# Side-chain changes in a nanobody directed at HPr

The target was HPr from Bacillota, the small phosphocarrier protein of the bacterial sugar phosphotransferase system. The site was a largely helical surface, with exposed hydrophobic side chains bordered by polar residues.

Target sequence: MVSQKVRVKNPSGLHLRPAGVLCSTALQFKCRVRFTFREATVNAKSVLSVLGACVKEGDEITFECEGEDEDQALATMVKAVEEGLGEEQKN

Starting nanobody (VHH): QLQLVESGGGLVQAGGSLRLSCTASGSTHNMGWFRQGPGKEREFVATIKWDGTSTYYADSVKGRFTISRDNAKNTLYLQMNSLKSEDTAVYYCAASPESNLLELVWGKGTRVTVSS

Predicted starting complex, target first:
């Protein structure tokens, strides 16, 4: 199992569109993809689970990837969040 | 094709209570409630895990709203207590089919109006 923290910078957090992008990204991988936030462990491959975490702008989440492709999954998930999950990120 | 039908909306005075229902035409995975107020974006209200063991709420409704489900009846509920004018919205049922956890299927919505 590998893990890494990442900060969500989306202005409305992980709302419908970025939650969908996060979930579809996680579904590319065979390993288990989850993140922890507050007291919850969230299945990143379920869009309703991601939305239910209520992650807001500036919140930090910790990805946990476990399985065959865990290293690539972790790197990809962190990069996707840093790049804005399909939303434009202005400097 | 999965279909969701909401009911139970209406006009209610502030401080009052209302119970929404959503019946699914087939088996569902996780389910949830969203709402859209006048001139606002659709926002998350609550979600419940497929087996009913975990619930999550938006901060604005925590302690006032309760989500539950009856899998034998394919029905989702939202008990809304201590209603405020800010709760005025069209409430939407949402569900993921068991076959595709990325997919969200939406109901047509039921209107809740909270008057002072």
């Amino acid at each position: 199992m590998v893990s890494q923290k990442v900060r969500v910078k989306n202005p409305s957090g992980l709302h419908l569109r970025p939650a969908g992008v996060l979930c579809s990204t996680a579904l590319q991988f065979k390993c288990r993809v989850r993140f922890t936030f507050r007291e919850a462990t969230v299945n990143a491959k379920s869009v309703l689970s991601v939305l239910g975490a209520c992650v807001k702008e500036g919140d930090e989440i910790t990805f946990e990837c476990e399985g065959e492709d865990e290293d690539q999954a972790l790197a990809t998930m962190v990069k996707a969040v840093e790049e804005g999950l399909g939303e434009e990120q202005k400097n | 094709q999965l279909q969701l039908v909401e009911s139970g909306g209406g006009l209610v005075q502030a401080g009052g209570s209302l119970r929404l229902s959503c019946t699914a035409s087939g088996s569902t995975h996780n389910m949830g409630w969203f709402r859209q107020g006048p001139g606002k974006e659709r926002e998350f209200v609550a979600t419940i895990k497929w087996d009913g063991t975990s619930t999550y709420y938006a901060d604005s409704v925590k302690g006032r709203f309760t989500i539950s489900r009856d899998n034998a009846k394919n029905t989702l509920y939202l008990q809304m207590n201590s209603l405020k004018s800010e709760d005025t919205a069209v409430y939407y049922c949402a569900a993921s089919p068991e076959s595709n956890l990325l997919e969200l299927v939406w109901g047509k919505g039921t209107r809740v109006t909270v008057s002072s």

All structures and binding effects were computed rather than measured. Residues are numbered sequentially along each chain, without an antibody numbering scheme.

In the starting model, the nanobody's Phe34, Phe44 and Tyr56 together covered target Leu48, Leu51, Gly52 and Cys54, while its Trp106 rested on target Leu16. Each variant was made from, and compared with, the best design so far, called the template.

## Asn30Phe

Asn30, in the nanobody's CDR1, hydrogen-bonded to target Ser46 and Ser49 and lay against Leu48. With phenylalanine there, the modelled interface deteriorated. The variant had no reliable placement on HPr, so its contacts could not be read. A ring cannot replace the amide's hydrogen bonds, and it may also have been too large for this polar spot.

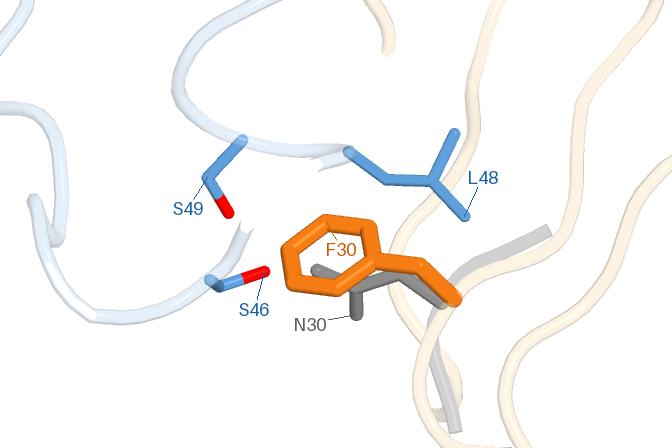
Asn30Phe laid onto the template's pose near target Ser46, Leu48 and Ser49, with the old side chain gray, the new one orange and target residues blue. The close-ups each come from a single predicted structure, whose polar contacts are dashed; the discussion ignores those that don't recur across predictions.

## Thr47His

The nanobody's Thr47, at the edge of CDR2, only grazed target Leu48 and Gly52. Histidine left the modelled interaction essentially unchanged and was not kept. It settled against target Leu48 and Ser49, but a salt bridge between nanobody Asp59 and target Lys56 disappeared. The gain and the loss may have cancelled.

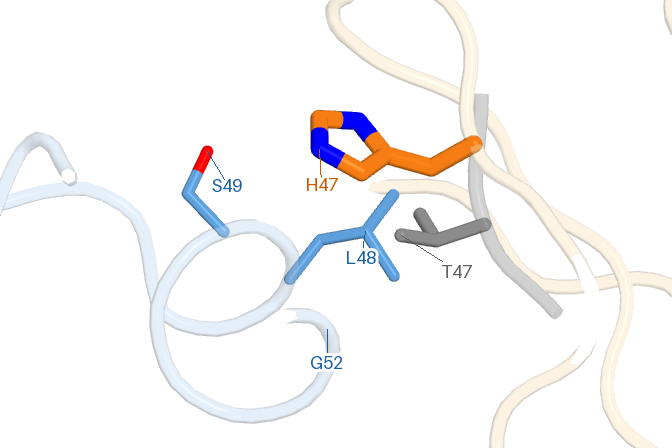
Thr47His beside target Leu48, Ser49 and Gly52.

## Leu101Phe

In CDR3, Leu101 leaned on target Ser46 and made a main-chain hydrogen bond with target Val47. The predicted effect of phenylalanine was negative. No dependable binding geometry emerged, possibly because the rigid ring could not be accommodated where the two backbones came so close.

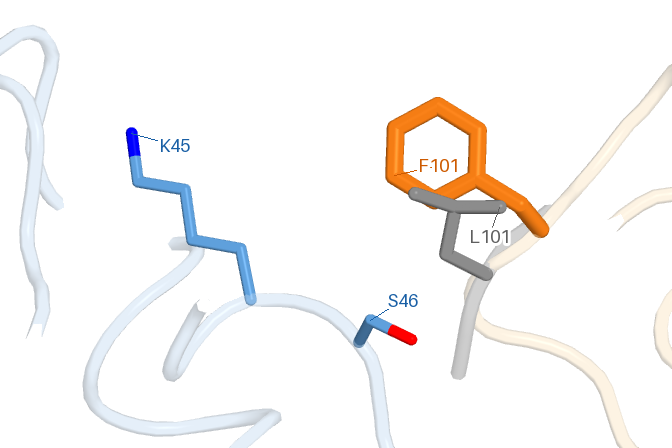
Leu101Phe superimposed on the template's pose, with target Lys45 and Ser46.

## Leu104Val

Further along CDR3, Leu104 sat against target Val47 and Leu48. Shortening it to valine made the modelled interaction weaker, and the nanobody's position became uncertain. Valine is still hydrophobic, but it branches closer to the backbone and probably could not reproduce leucine's fit against this pair.

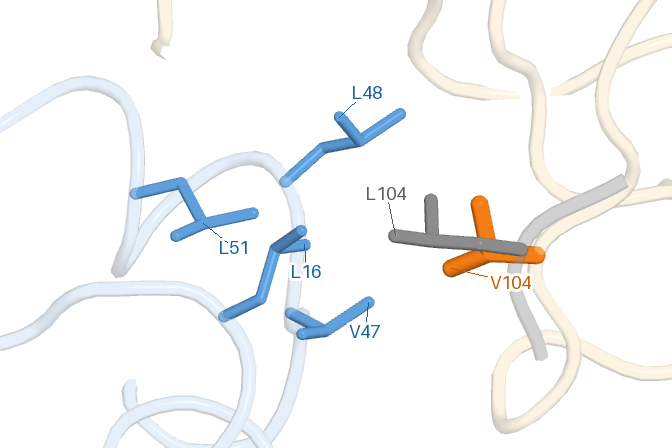
Leu104Val overlaid on the template's pose among target Leu16, Val47, Leu48 and Leu51.

## Ser96Asp

Ser96, near the base of CDR3, made only glancing contact with target Val47 and Leu48. The modelled interface deteriorated when it became aspartate. There was no trustworthy pose to inspect, but a carboxylate beside two aliphatic side chains would be expected to lose hydration without gaining a countercharge.

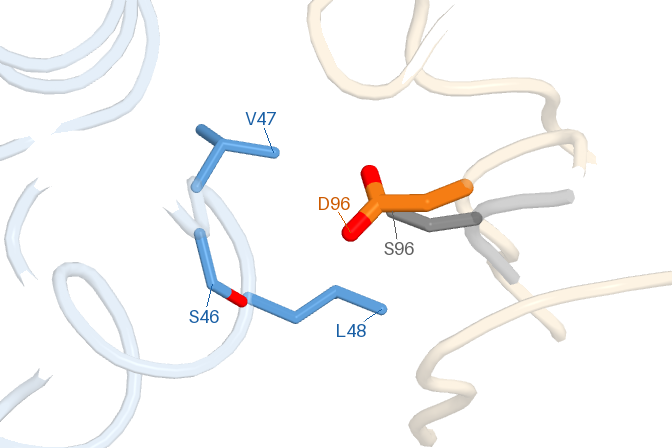
Ser96Asp near target Ser46, Val47 and Leu48.

## Thr47Tyr

This variant put tyrosine in place of nanobody Thr47, which lightly touched target Leu48 and Gly52. The predicted effect was neutral, so threonine stayed. The tyrosine contacted target Leu48 and Ser49 and hydrogen-bonded to the latter, while nanobody Asp59 lost its salt bridge to target Lys56. As with histidine, a larger residue seemed to trade one interaction for another.

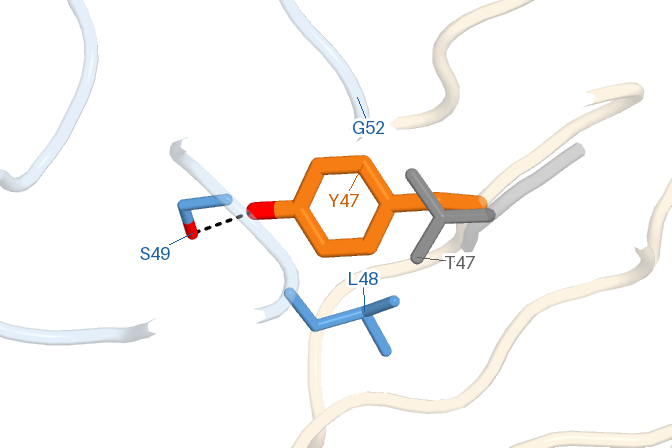
Thr47Tyr with target Leu48, Ser49 and Gly52.

## Thr55Ala + Ser99Glu

Neither Thr55, at the end of CDR2, nor Ser99, in CDR3, had a persistent contact with HPr. With both changed, the modelled interface improved, and this variant became the template.

Ala55 likewise made no lasting contact, and Glu99 only skimmed target Asn43, Lys45 and Ser46. The clearer differences lay next door. Nanobody Asn100 now hydrogen-bonded to target Asn43 and rested on Lys45. Nanobody Leu101 moved its backbone hydrogen bond from target Val47 to Lys45 and came away from Ser46, while nanobody Phe44 left target Cys54. A reseating of CDR3 plausibly accounted for the gain, although neither change was tested alone.

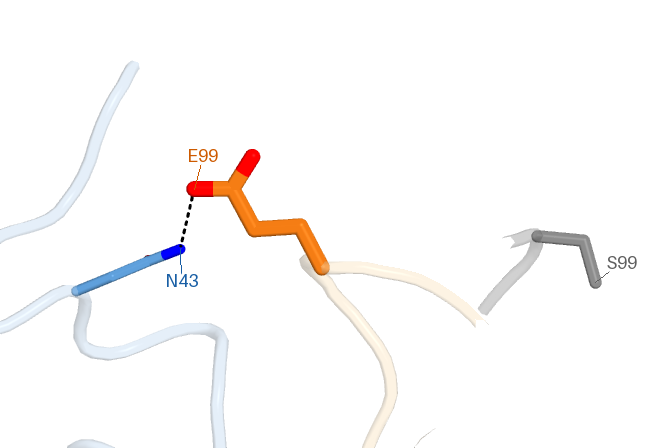
Ser99Glu near target Asn43, with the previous nanobody laid onto the variant's pose.

## Leu104Phe

On the new template, nanobody Leu104 still nestled against target Val47 and Leu48. Phenylalanine made the modelled interaction much weaker and left no well-defined complex. Since the smaller valine had also done poorly, the position appeared to depend on shape as well as hydrophobicity.

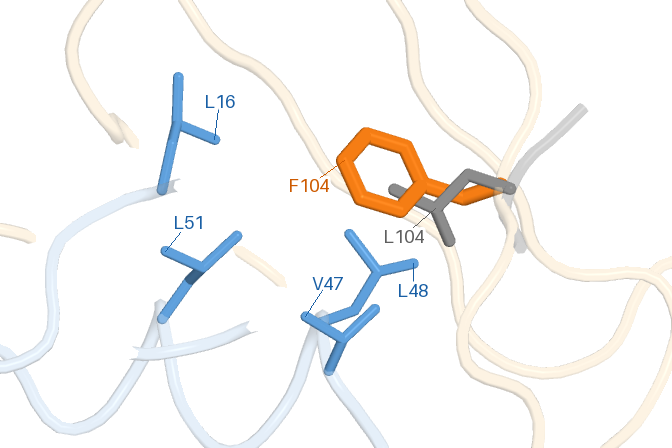
Leu104Phe among target Leu16, Val47, Leu48 and Leu51.

## Leu101Ile

Nanobody Leu101, now hydrogen-bonded backbone to backbone with target Lys45, was exchanged for its isomer isoleucine. The predicted effect was positive, and the change was carried forward. Ile101 made the same bond and nothing new, so the contacts did not explain the result. One possibility is that branching at the beta carbon favored an extended backbone suited to this pairing.

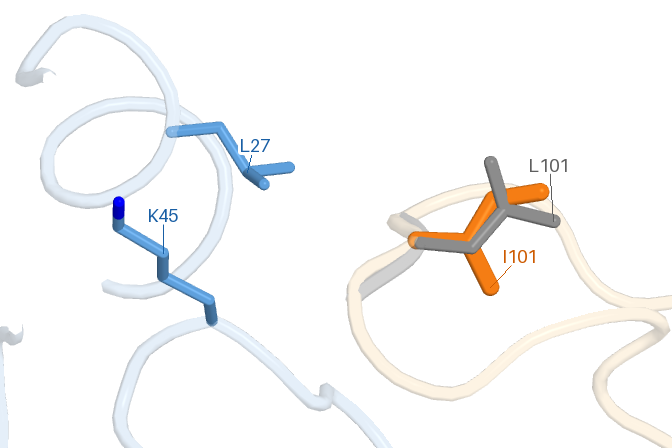
Leu101Ile alongside target Leu27 and Lys45.

## Gly32Glu

Gly32, on the nanobody strand following CDR1, was in marginal contact with target Leu48. Introducing glutamate caused the modelled interface to deteriorate. Glu32 lay against target Ser46 and hydrogen-bonded both to it and to the backbone of Val47, but the nanobody adopted a different pose. Making room for the side chain probably cost more than the new bonds returned.

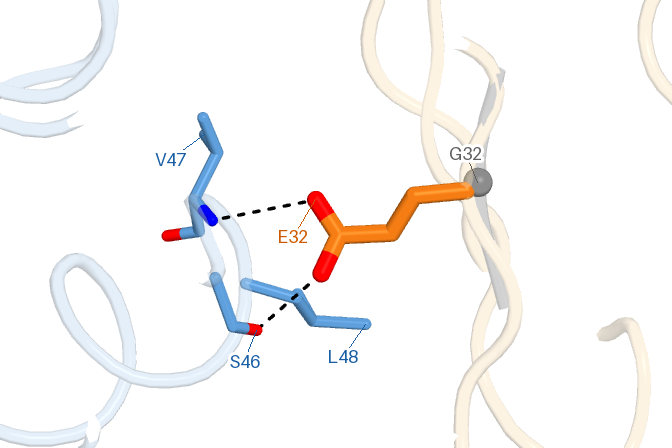
Gly32Glu with target Ser46, Val47 and Leu48, the template being laid onto the variant's pose.

## Thr47Tyr + Ile101Leu

In this template, nanobody Thr47 rested on target Leu48, and nanobody Ile101 paired with the backbone of target Lys45. Changing the two together had a strongly negative predicted effect.

Tyr47 spread over target Leu48, Ser49 and Gly52 and hydrogen-bonded to Ser49, while Leu101 preserved the backbone pairing. Nanobody Glu99 gained a hydrogen bond to target Asn43, but nanobody Tyr56 lost its hold on target Gly52. Undoing the favorable isoleucine likely contributed, and the two tyrosines may have competed for one surface, but their shares of the loss could not be separated from that of the reversion.

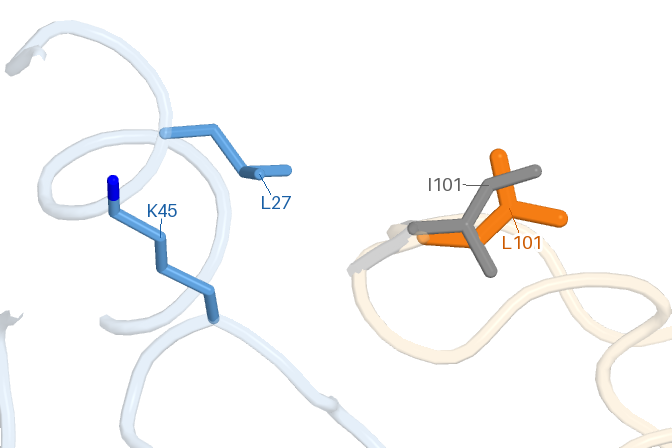
Ile101Leu next to target Leu27 and Lys45.

## Thr47Tyr + Ser96Glu

Both nanobody residues bordered target Leu48, with Thr47 lying against it and Ser96 just reaching it. The modelled interaction became far weaker in the double variant, which could not be placed reliably. Tyrosine alone had been neutral on an earlier template, whereas aspartate at position 96 had been unfavorable. That cast suspicion on the acid beside the hydrophobic patch, without proving it responsible.

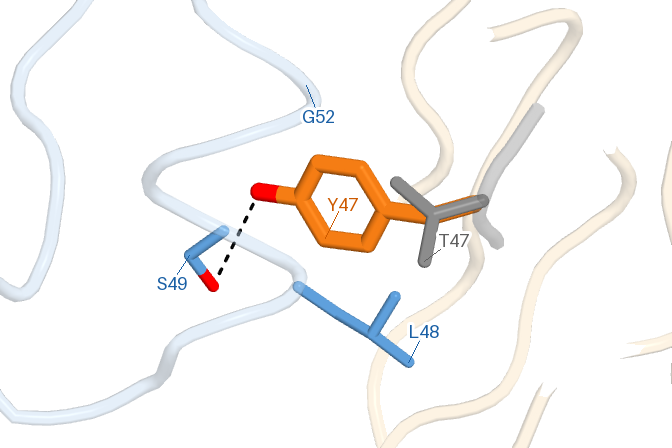
Thr47Tyr shown with target Leu48, Ser49 and Gly52.

## Gly32His + Glu99Lys

Nanobody Gly32 brushed target Leu48, and nanobody Glu99 sat loosely by target Asn43, Lys45 and Ser46. Replacing them with histidine and lysine made the modelled interface deteriorate sharply. No convincing pose remained. Histidine may have crowded a close approach, as glutamate seemed to, and lysine may have been repelled by target Lys45. Either or both could have mattered.

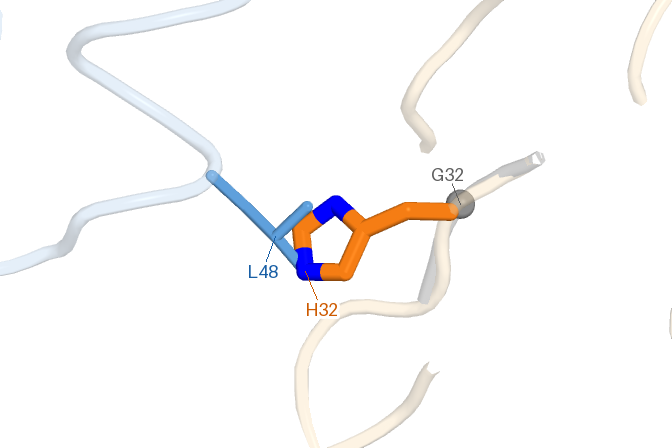
Gly32His near target Leu48, superimposed on the template's pose.

## Leu104Trp

Tryptophan replaced nanobody Leu104 at its contact with target Val47 and Leu48. The predicted effect was large and negative, and the arrangement of the complex was left in doubt. The broad indole probably could not fit a space suited to leucine, in keeping with the phenylalanine result.

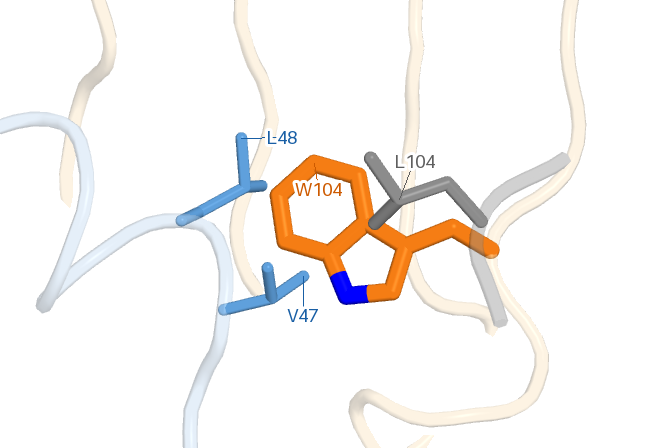
Leu104Trp laid onto the template's pose beside target Val47 and Leu48.

## Glu98Pro

Glu98, in CDR3, had no sustained contact with the target. With proline in its place, the modelled interaction got much weaker. The variant lacked a credible pose, and there was no direct contact whose loss could explain it. Proline restricts the backbone and removes an amide hydrogen, so placing one directly after nanobody Pro97 may have distorted the loop that presented the binding residues.

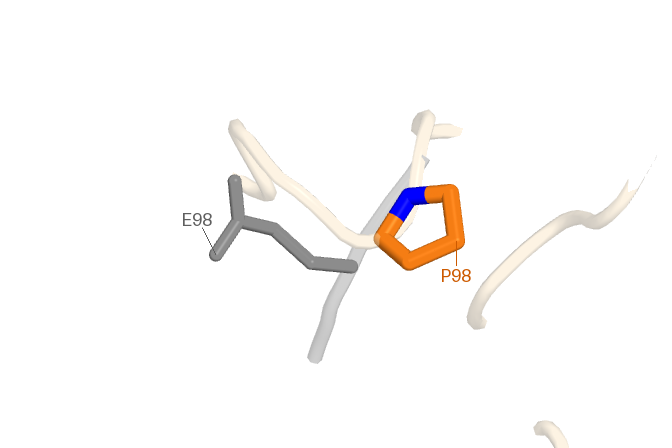
Glu98Pro in the nanobody, with no target residue near enough to be drawn.

## Leu102Ala

Leu102 of CDR3 lay on a target helix, over Gly20 and Cys23. Trimming it to alanine improved the modelled interface, and the variant became the template.

Ala102 fitted against target Cys23 and Ser24. Elsewhere, nanobody Ile101 added a backbone hydrogen bond with target Val47, nanobody Glu99 hydrogen-bonded to target Asn43, and nanobody Trp106 came against target Leu16. The smaller side chain apparently let CDR3 sit closer, which suggests that leucine had been propping the loop away even while making contacts of its own.

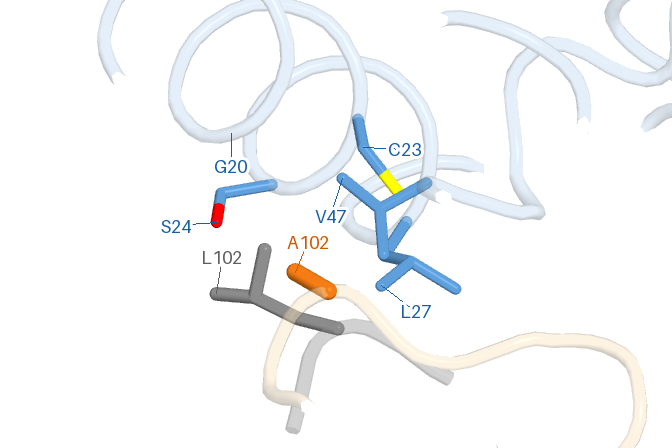
Leu102Ala with target Gly20, Cys23, Ser24, Leu27 and Val47.

## Leu104Trp on the Ala102 template

With alanine two residues away, nanobody Leu104 still contacted target Val47 and Leu48, and it was again changed to tryptophan. The modelled interface deteriorated severely, with no secure placement of the nanobody. Removing bulk at position 102 did not appear to have made room for an indole here.

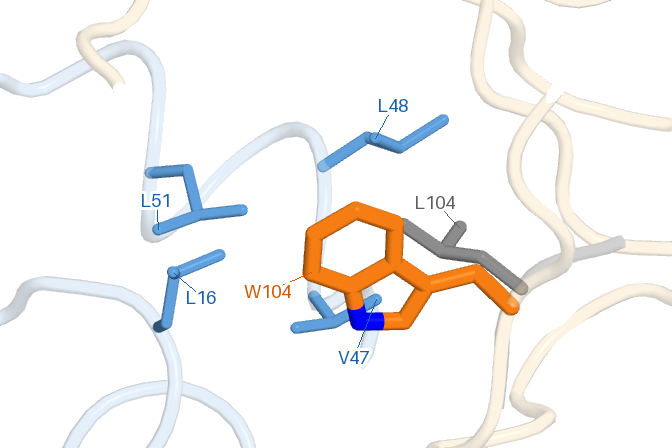
Leu104Trp among target Leu16, Val47, Leu48 and Leu51.

## Thr55Ala + Ser99Glu + Leu101Ile + Leu102Ala

The best design of the series carried these four changes. Its modelled interaction was far stronger than that of the starting nanobody, and its interface was predicted with confidence.

Final sequence: QLQLVESGGGLVQAGGSLRLSCTASGSTHNMGWFRQGPGKEREFVATIKWDGTSAYYADSVKGRFTISRDNAKNTLYLQMNSLKSEDTAVYYCAASPEENIAELVWGKGTRVTVSS

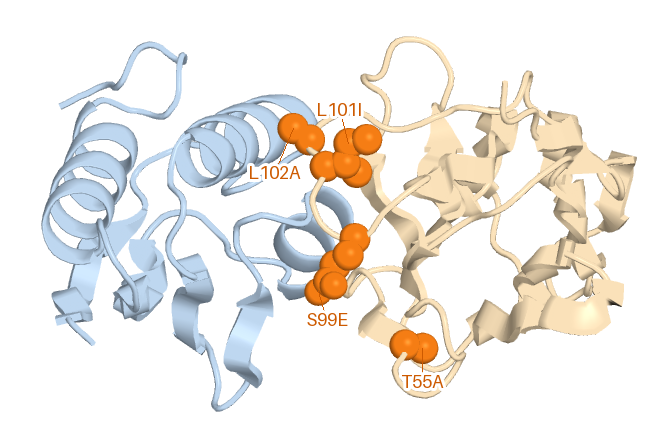
The whole final complex, with HPr pale blue, the nanobody pale orange and the side chains that differ from the start as orange spheres.

## What HPr asked of a binder

The predictions favored hydrophobic cover over the target surface from Val47 to Cys54, supplied by nanobody Phe34, Phe44, Tyr56 and Leu104, with Trp106 on target Leu16. Those aromatic residues were never varied, but at position 104 leucine outperformed valine, phenylalanine and tryptophan.

They also favored a closely seated CDR3. Its Glu99 and Asn100 offered hydrogen bonds to target Asn43, although Glu99 was only introduced together with Ala55. Isoleucine was the preferred residue at nanobody position 101, where the backbone paired with target Lys45 and Val47, and a small alanine at 102 suited the target helix at Cys23 and Ser24.

On the nanobody, the predictions argued against aromatic rings at 30, 101 and 104, an acid at 96, a large side chain at 32 and proline at 98. Enlarging Thr47 alone added local contacts without a net predicted benefit. Overall, the modelled interface seemed to reward side chains that let the backbones approach and pair more than it rewarded added bulk.